Engineer: What surface does this binder cover?

Analyst: A mostly helical face and an adjoining loop on a phage small terminase subunit from Providencia. The binder is a nanobody, and both chains are numbered sequentially. All structures and binding effects here are computed, with none tested experimentally.

Engineer: The target is: MADEVFTRTLVWHIDAGLYTEALHMAEYAIQFNLPLPDNYNRTLATVLVDEICDWSLAVKASGKEDEVTASLDDLLKLERITAQSDMPDGARAKLYKVIGLTLKNDDKQQTLALEYLQKAILIDKDIGVKKELNSYYGQCVSKKTKRLKNSNNRVAPACHGGTAIIKG

The starting nanobody is: QVKLEESGGGLVQAGGSLRLSCAASGSTDSINSTGWFRQAPGKEREFVADIVIIIDQTYYADSVKGRFTIYRDNYKNTVYLQMNSLKPEDTAVYYCNAELLGSEEEYWGQGTQVTVSS

In silico complex, binder last:
């Protein structure tokens, strides 16, 4: 009963957009397997992923820039604290998708964005990241042509960072 | 470790067709893309075609679009390059390349010679 008050308060922090505080509470609640209020059919980890990520996706789809969504740091913490939790493939794929789409906005994080989008589609083929992945792989075709002039190994982070071996 | 073996090269007259095969063996479950590159004497190796498995998408160099088709056979871990309407400019050693998912690891075959006579 007291545990349900704790997890109810946690959900209210998520509803209020107080994600950093909510995730501090969530780490404790997951570690000690605290029950959700109102006898939810989903685990706490799944509820957290669904609520946080569904909102992030809705904001991205609508283009409303003023809305508060979980930061990259909060999303990565959510991934970490739920790493050992049991959840449906669709929920875990959704978390990877949201992380990948968030990373995509930073020109310096394109390799990591690709890795997360790949993890998402591997878990759920219908998660809806094929266009983003196609954009990355299409750019790699152009870069592969130029990178074959570089006969040295490694350091080619375009599609996957592999090295080309040129033999005459 | 992944091992790639090309086959299907040879001599063909201009306007003819060939089908190259790239058979993968070893730890093939991690392969995300398999493609073809070619190198003519005195020239740099150039991209020809690629297939990316996780999105089931193909890509082609402009010089071969409409003439070449890349496809795979899931049962045999084999990727094919159907080359139609061949031109003398297509004469080259064709190399198979495989790239692993989420990794810098890639593998190359030994190459197969394609010669297109006038």
């Amino acid at each position: 009963m007291a545990d349900e008050v704790f997890t109810r308060t946690l959900v209210w922090h998520i509803d209020a957009g107080l994600y950093t505080e909510a995730l501090h509470m969530a780490e404790y609640a997951i570690q000690f397997n605290l029950p959700l209020p109102d006898n939810y059919n989903r685990t706490l980890a799944t509820v957290l992923v669904d609520e946080i990520c569904d909102w992030s996706l809705a904001v991205k789809a609508s283009g409303k820039e003023d809305e508060v969504t979980a930061s990259l740091d909060d999303l990565l913490k959510l991934e970490r604290i739920t790493a050992q939790s049991d959840m449906p493939d669709g929920a875990r794929a959704k978390l990877y998708k949201v992380i990948g789409l968030t990373l995509k906005n930073d020109d310096k994080q394109q390799t990591l964005a690709l890795e997360y989008l790949q993890k998402a589609i591997l878990i759920d083929k219908d998660i809806g990241v094929k266009k983003e992945l196609n954009s990355y792989y299409g750019q790699c075709v152009s870069k592969k042509t130029k990178r074959l002039k570089n006969s040295n190994n490694r350091v080619a982070p375009a599609c996957h960072g592999g090295t080309a071996i040129i033999k005459g | 470790q992944v091992k790639l073996e090309e086959s299907g090269g040879g001599l063909v007259q201009a306007g003819g067709s060939l089908r190259l095969s790239c058979a993968a063996s070893g730890s093939t479950d991690s392969i995300n893309s398999t493609g073809w590159f070619r190198q003519a004497p005195g020239k740099e190796r150039e991209f020809v075609a690629d297939i990316v498995i996780i999105i089931d998408q193909t890509y082609y160099a402009d010089s071969v679009k409409g003439r070449f088709t890349i496809y795979r056979d899931n049962y045999k871990n084999t990727v094919y390059l159907q080359m139609n309407s061949l031109k003398p400019e297509d004469t080259a050693v064709y190399y198979c390349n495989a790239e692993l998912l989420g990794s810098e690891e890639e593998y190359w075959g030994q190459g197969t010679q394609v010669t297109v006579s006038s």

Is p.Glu99Thr/p.Gly102Ser a predicted improvement?

Analyst: No, predicted binding is about level, so the start remains the current lead. In CDR3, Glu99 has a salt bridge to target Lys144 and a hydrogen bond to His160. Thr99 instead rests against target Ala158, Ser102 grazes the target loop, and the pose shifts. Those polar bonds seem replaceable.

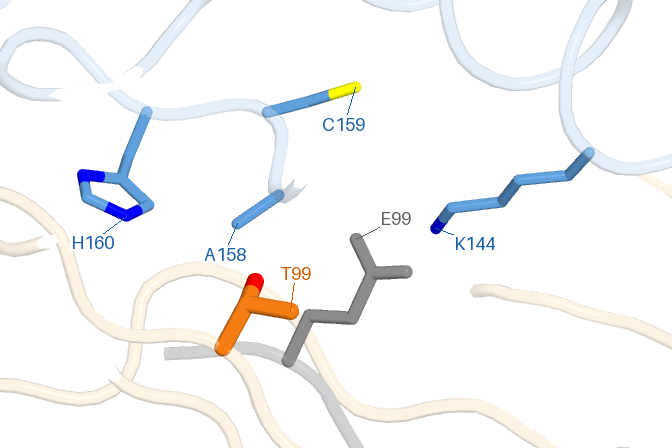
The site of p.Glu99Thr with target Lys144, Ala158 and His160, showing the old side chain in gray, the new in orange and target residues in blue. The close-ups each come from a single predicted structure, whose polar contacts are dashed; a bond that most other predictions lack is treated as absent in the text.

Engineer: How does p.Tyr59Ile affect modeled binding strength?

Analyst: It falls sharply. Tyr59 in CDR2 hydrogen-bonds to target Asn134 and lies against Tyr137, Gly138 and Val141. The mutant has no reliable pose, probably because isoleucine offers neither the broad ring nor the hydroxyl.

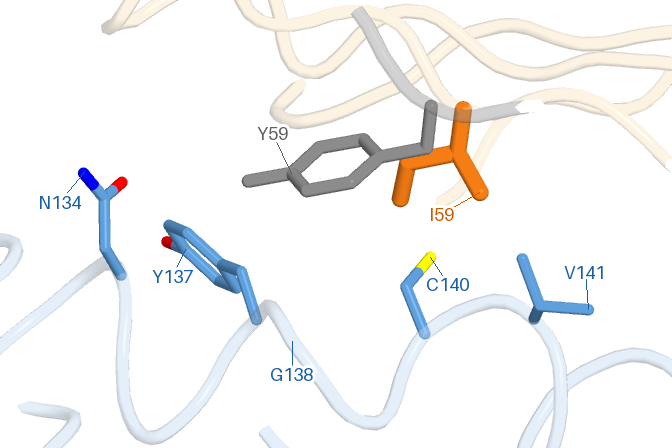
The site of p.Tyr59Ile with target Asn134, Tyr137, Gly138 and Val141.

Engineer: After p.Gly102Phe, does predicted binding go down?

Analyst: No, it goes up, and this becomes the current lead. Gly102 has no stable contact, whereas Phe102 nestles against target Glu115, Gln118, Lys119 and Leu122 and forms a backbone hydrogen bond with Gly161. The ring likely covers the leucine and the nonpolar stems of its polar neighbors.

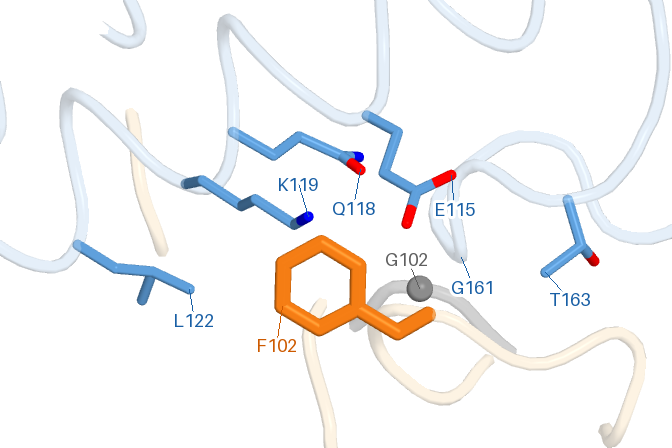
The site of p.Gly102Phe with target Glu115, Gln118, Lys119, Leu122 and Gly161.

Engineer: Does p.Ser33Thr/p.Glu99Leu improve on that?

Analyst: Yes, it is a predicted improvement and the new lead. Residue 33 in CDR1 trades a hydrogen bond to target His160 for slight contact with Lys144. Leu99 gives up glutamate's polar bonds to sit against target Val155 and His160, while framework Phe37, Arg45 and Phe47 gain contacts. Nonpolar packing may suit this loop, though neither mutation can be credited alone.

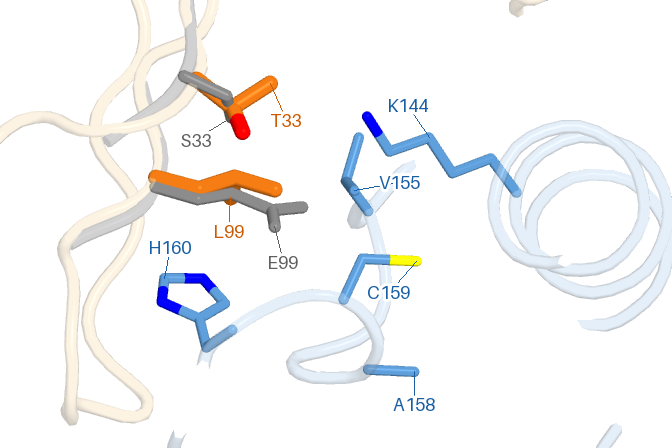
The sites of p.Ser33Thr/p.Glu99Leu with target Lys144, Val155 and His160.

Engineer: What is the expected impact of p.Ile54Asn/p.Phe102Asn?

Analyst: Predicted binding weakens greatly. In the current lead, Ile54 covers target Gln118 and Ile121, and Phe102 covers the adjacent patch around Leu122. No dependable pose emerges with the asparagines, plausibly because small amides replace nonpolar cover at both sites.

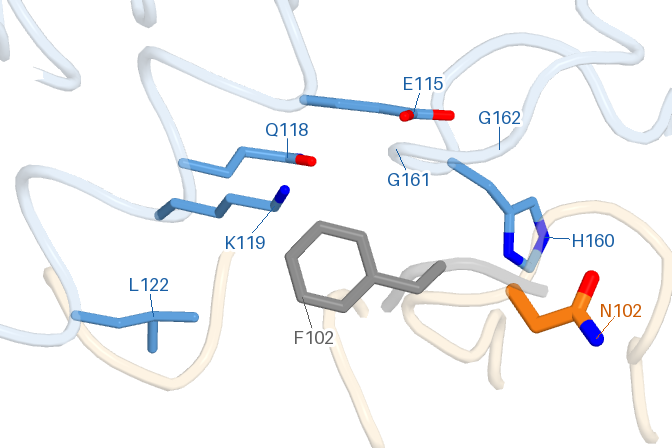
The site of p.Phe102Asn, laid onto the earlier pose, with target Glu115, Gln118, Lys119 and Leu122.

Engineer: Does binding drop with p.Ile55Phe/p.Glu104Tyr?

Analyst: Yes, steeply in the predictions. Ile55 in CDR2 fits among target Lys130, Leu133, Asn134 and Tyr137, while Glu104 only skims the target loop. The mutant cannot be placed confidently. A ring may be too bulky at 55, but Tyr104 could also contribute.

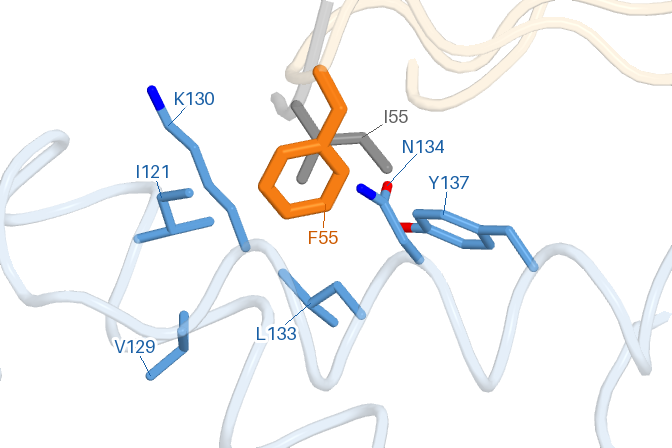
The site of p.Ile55Phe with target Lys130, Leu133, Asn134 and Tyr137.

Engineer: Is p.Ile55Arg an improvement?

Analyst: No, it is a large predicted regression, again without a trustworthy pose. This single mutation puts a long, positive side chain beside target Leu133 and Lys130. Together with the previous mutant, it suggests the site prefers something compact and nonpolar.

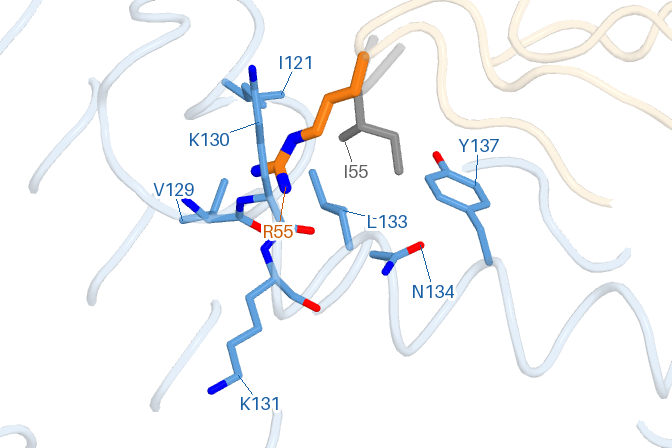
The site of p.Ile55Arg, laid onto the earlier pose, with target Lys130, Leu133, Asn134 and Tyr137.

Engineer: What does p.Asn97Leu/p.Leu100Phe do to binding strength?

Analyst: Computed binding decreases sharply, and no convincing pose remains. In the current lead, Asn97 only brushes target Val155, and Leu100 only brushes His160. Such light contacts don't explain the loss, though the shape of CDR3 might be disturbed.

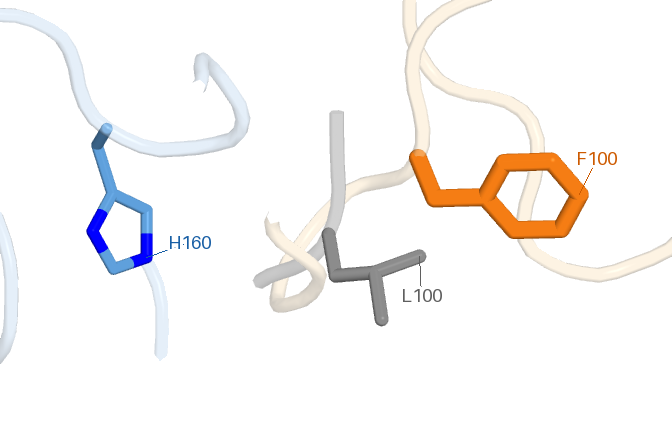
The site of p.Leu100Phe with target His160.

Engineer: With p.Asp50Tyr/p.Glu106Trp, does binding go down?

Analyst: Yes, it is predicted to. Asp50 and Glu106 form salt bridges with target Lys144 and Arg154, respectively. Tyr50 instead reaches target Val141 and the Tyr137 backbone, and Trp106 meets Ala156. The pose moves, taking binder Phe37 off target Leu148 and Val155. The new contacts apparently fail to repay the lost ones.

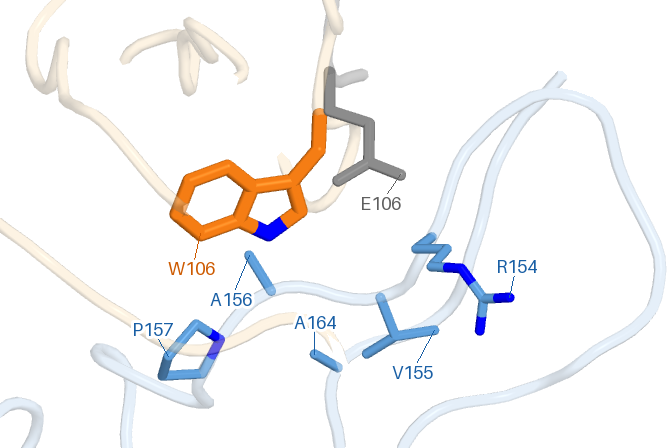
The site of p.Glu106Trp with target Arg154, Val155 and Ala156.

Engineer: Does p.Leu100Asp/p.Glu104Ala make a better binder?

Analyst: No, it is predicted to be much worse. Both positions lose their faint contact with the target loop. In the shifted pose, binder Asn32 loses its hydrogen bond to target Tyr137, and binder Phe37 leaves Leu148 and Val155. The damage seems largely indirect.

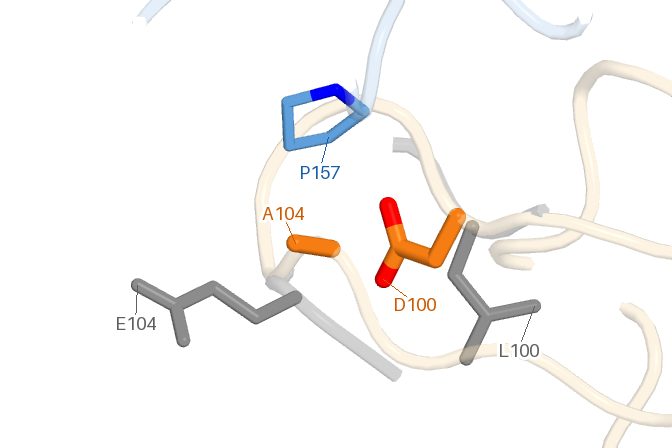
The sites of p.Leu100Asp/p.Glu104Ala, with the old binder laid onto the new pose, and target Pro157.

Engineer: And the impact of p.Val52Met/p.Glu104Asp?

Analyst: Modeled binding strength decreases. Val52 in CDR2 rests on target Tyr137, and Met52 extends to Leu133 too, while Asp104 stays marginal. The binder resettles, gaining other contacts with Tyr137 but losing the hydrogen bond from its Asn32 and some framework packing. The longer methionine may be pushing it out of position.

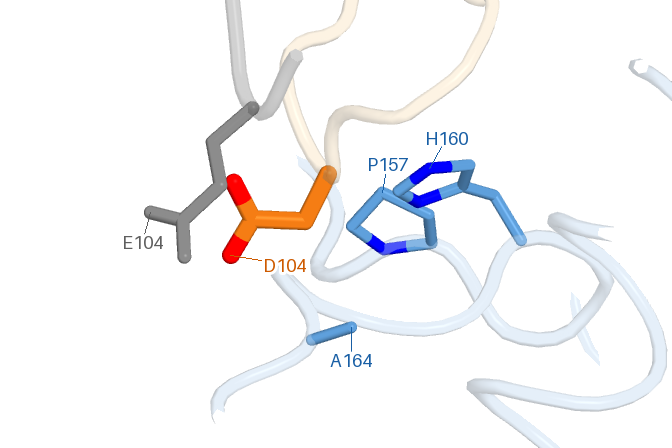
The site of p.Glu104Asp with target Pro157, His160 and Ala164.

Engineer: Does binding fall after p.Thr33Glu/p.Leu100Gly?

Analyst: No, it stays about level in the predictions, and the current lead is kept. Glu33 turns a slight contact with target Lys144 into a salt bridge and also meets Tyr137. Gly100 has no steady partner, and the shifted pose loses packing at target Val155 and Asn153. Gains and losses may cancel, and leucine at 100 does not appear essential.

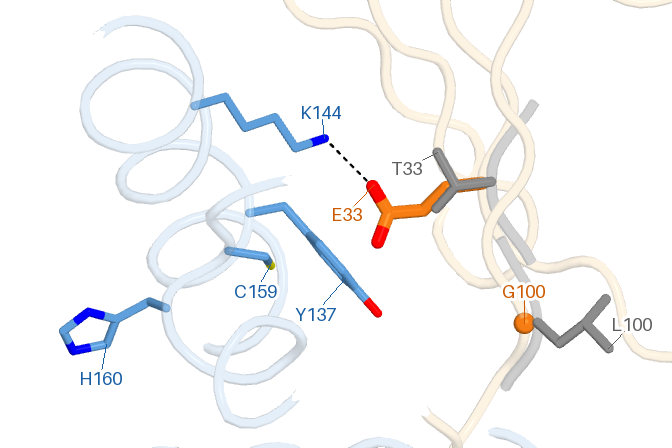
The sites of p.Thr33Glu/p.Leu100Gly with target Tyr137, Lys144 and His160.

Engineer: Is p.Leu101Val/p.Glu104Asp an improvement?

Analyst: No, a predicted regression. Leu101 lies against target Gln118 and Leu122, whereas the shorter valine hardly reaches Leu122. Lost reach is a plausible cause, but Asp104, still only skimming the target loop, appears in both this weaker mutant and the Met52 one.

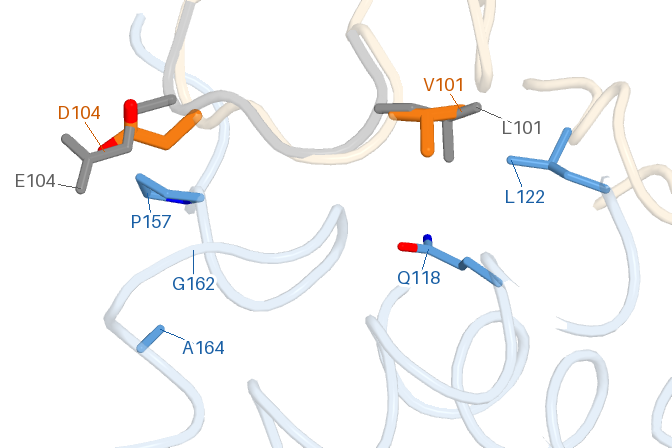
The sites of p.Leu101Val/p.Glu104Asp with target Gln118, Leu122 and Pro157.

Engineer: How does p.Glu104Thr/p.Glu105Asp affect binding strength?

Analyst: Predicted binding increases, making this the current lead. Where Glu104 only grazes the loop, Thr104 makes a backbone hydrogen bond to target His160 and sits against Thr163. Residue 105 touches target His160 lightly either way. The contacts point to threonine, although its effect is not isolated.

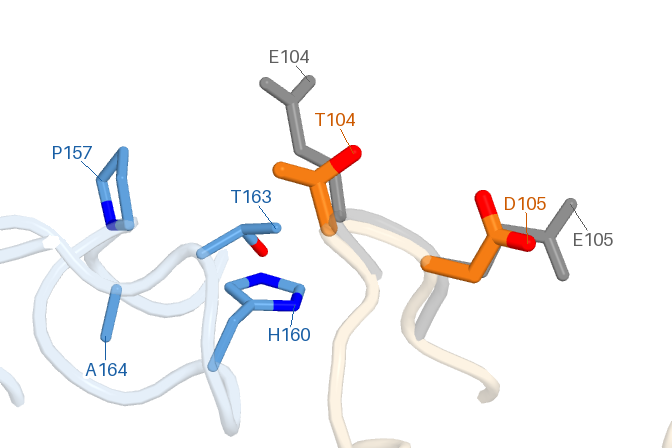
The sites of p.Glu104Thr/p.Glu105Asp with target Pro157, His160 and Thr163.

Engineer: After p.Ser103Arg/p.Thr104Ile, does binding go down?

Analyst: Yes, modeled binding declines. Ser103 lightly touches target His160, Gly161 and Thr163, and arginine keeps only the first. Ile104 loses the backbone hydrogen bond and the close fit to Thr163. Larger side chains may keep this stretch of CDR3 from lying against the target loop.

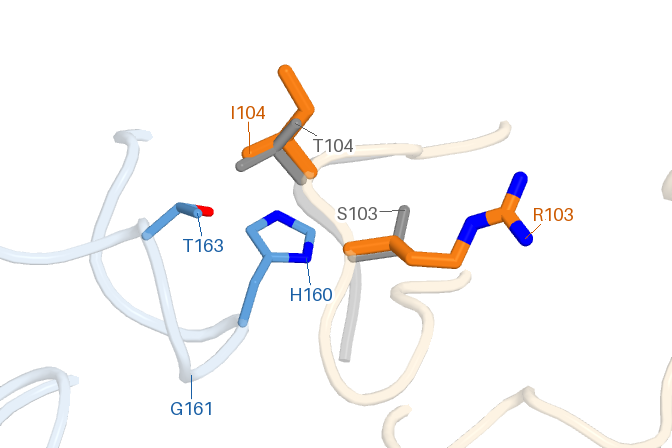
The sites of p.Ser103Arg/p.Thr104Ile with target His160, Gly161 and Thr163.

Engineer: Which design is best overall?

Analyst: The one carrying p.Ser33Thr/p.Glu99Leu/p.Gly102Phe/p.Glu104Thr/p.Glu105Asp. It is predicted to bind far better than the start, with moderate confidence in its modeled interface.

Its sequence is: QVKLEESGGGLVQAGGSLRLSCAASGSTDSINTTGWFRQAPGKEREFVADIVIIIDQTYYADSVKGRFTIYRDNYKNTVYLQMNSLKPEDTAVYYCNALLLFSTDEYWGQGTQVTVSS

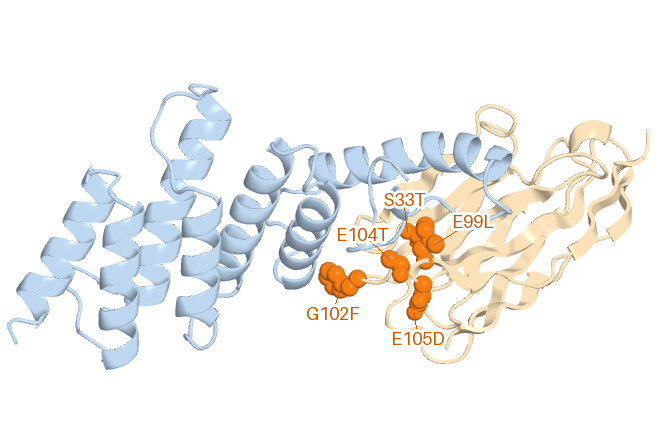
The whole final complex, with the target in pale blue, the binder in pale orange and side chains that differ from the start as orange spheres.

Engineer: So what does this target want from a binder?

Analyst: The predictions favor nonpolar cover on the helices, with a few polar anchors. Around target Asn134 and Tyr137, that means binder Tyr59, compact Val52 and Ile55, and a hydrogen bond from Asn32. Around target Gln118 and Leu122, it means Ile54, Leu101 and an aromatic ring at 102. Along the target loop, they favor Leu99 and a small polar threonine at 104, with framework Phe37 and Phe47 covering the nearby helix. Acidic binder residues at 50 and 106 pair with target Lys144 and Arg154.

They disfavor bulk or positive charge at 55, isoleucine at 59, polar replacements at 54 and 102 together, and swapping both of those acids for aromatics. Lightly contacting CDR3 positions also need care, since paired changes there can upset the pose. Only the preferences at 55, 59 and 102 have support from single mutations, and the rest are inferred from pairs and modeled contacts.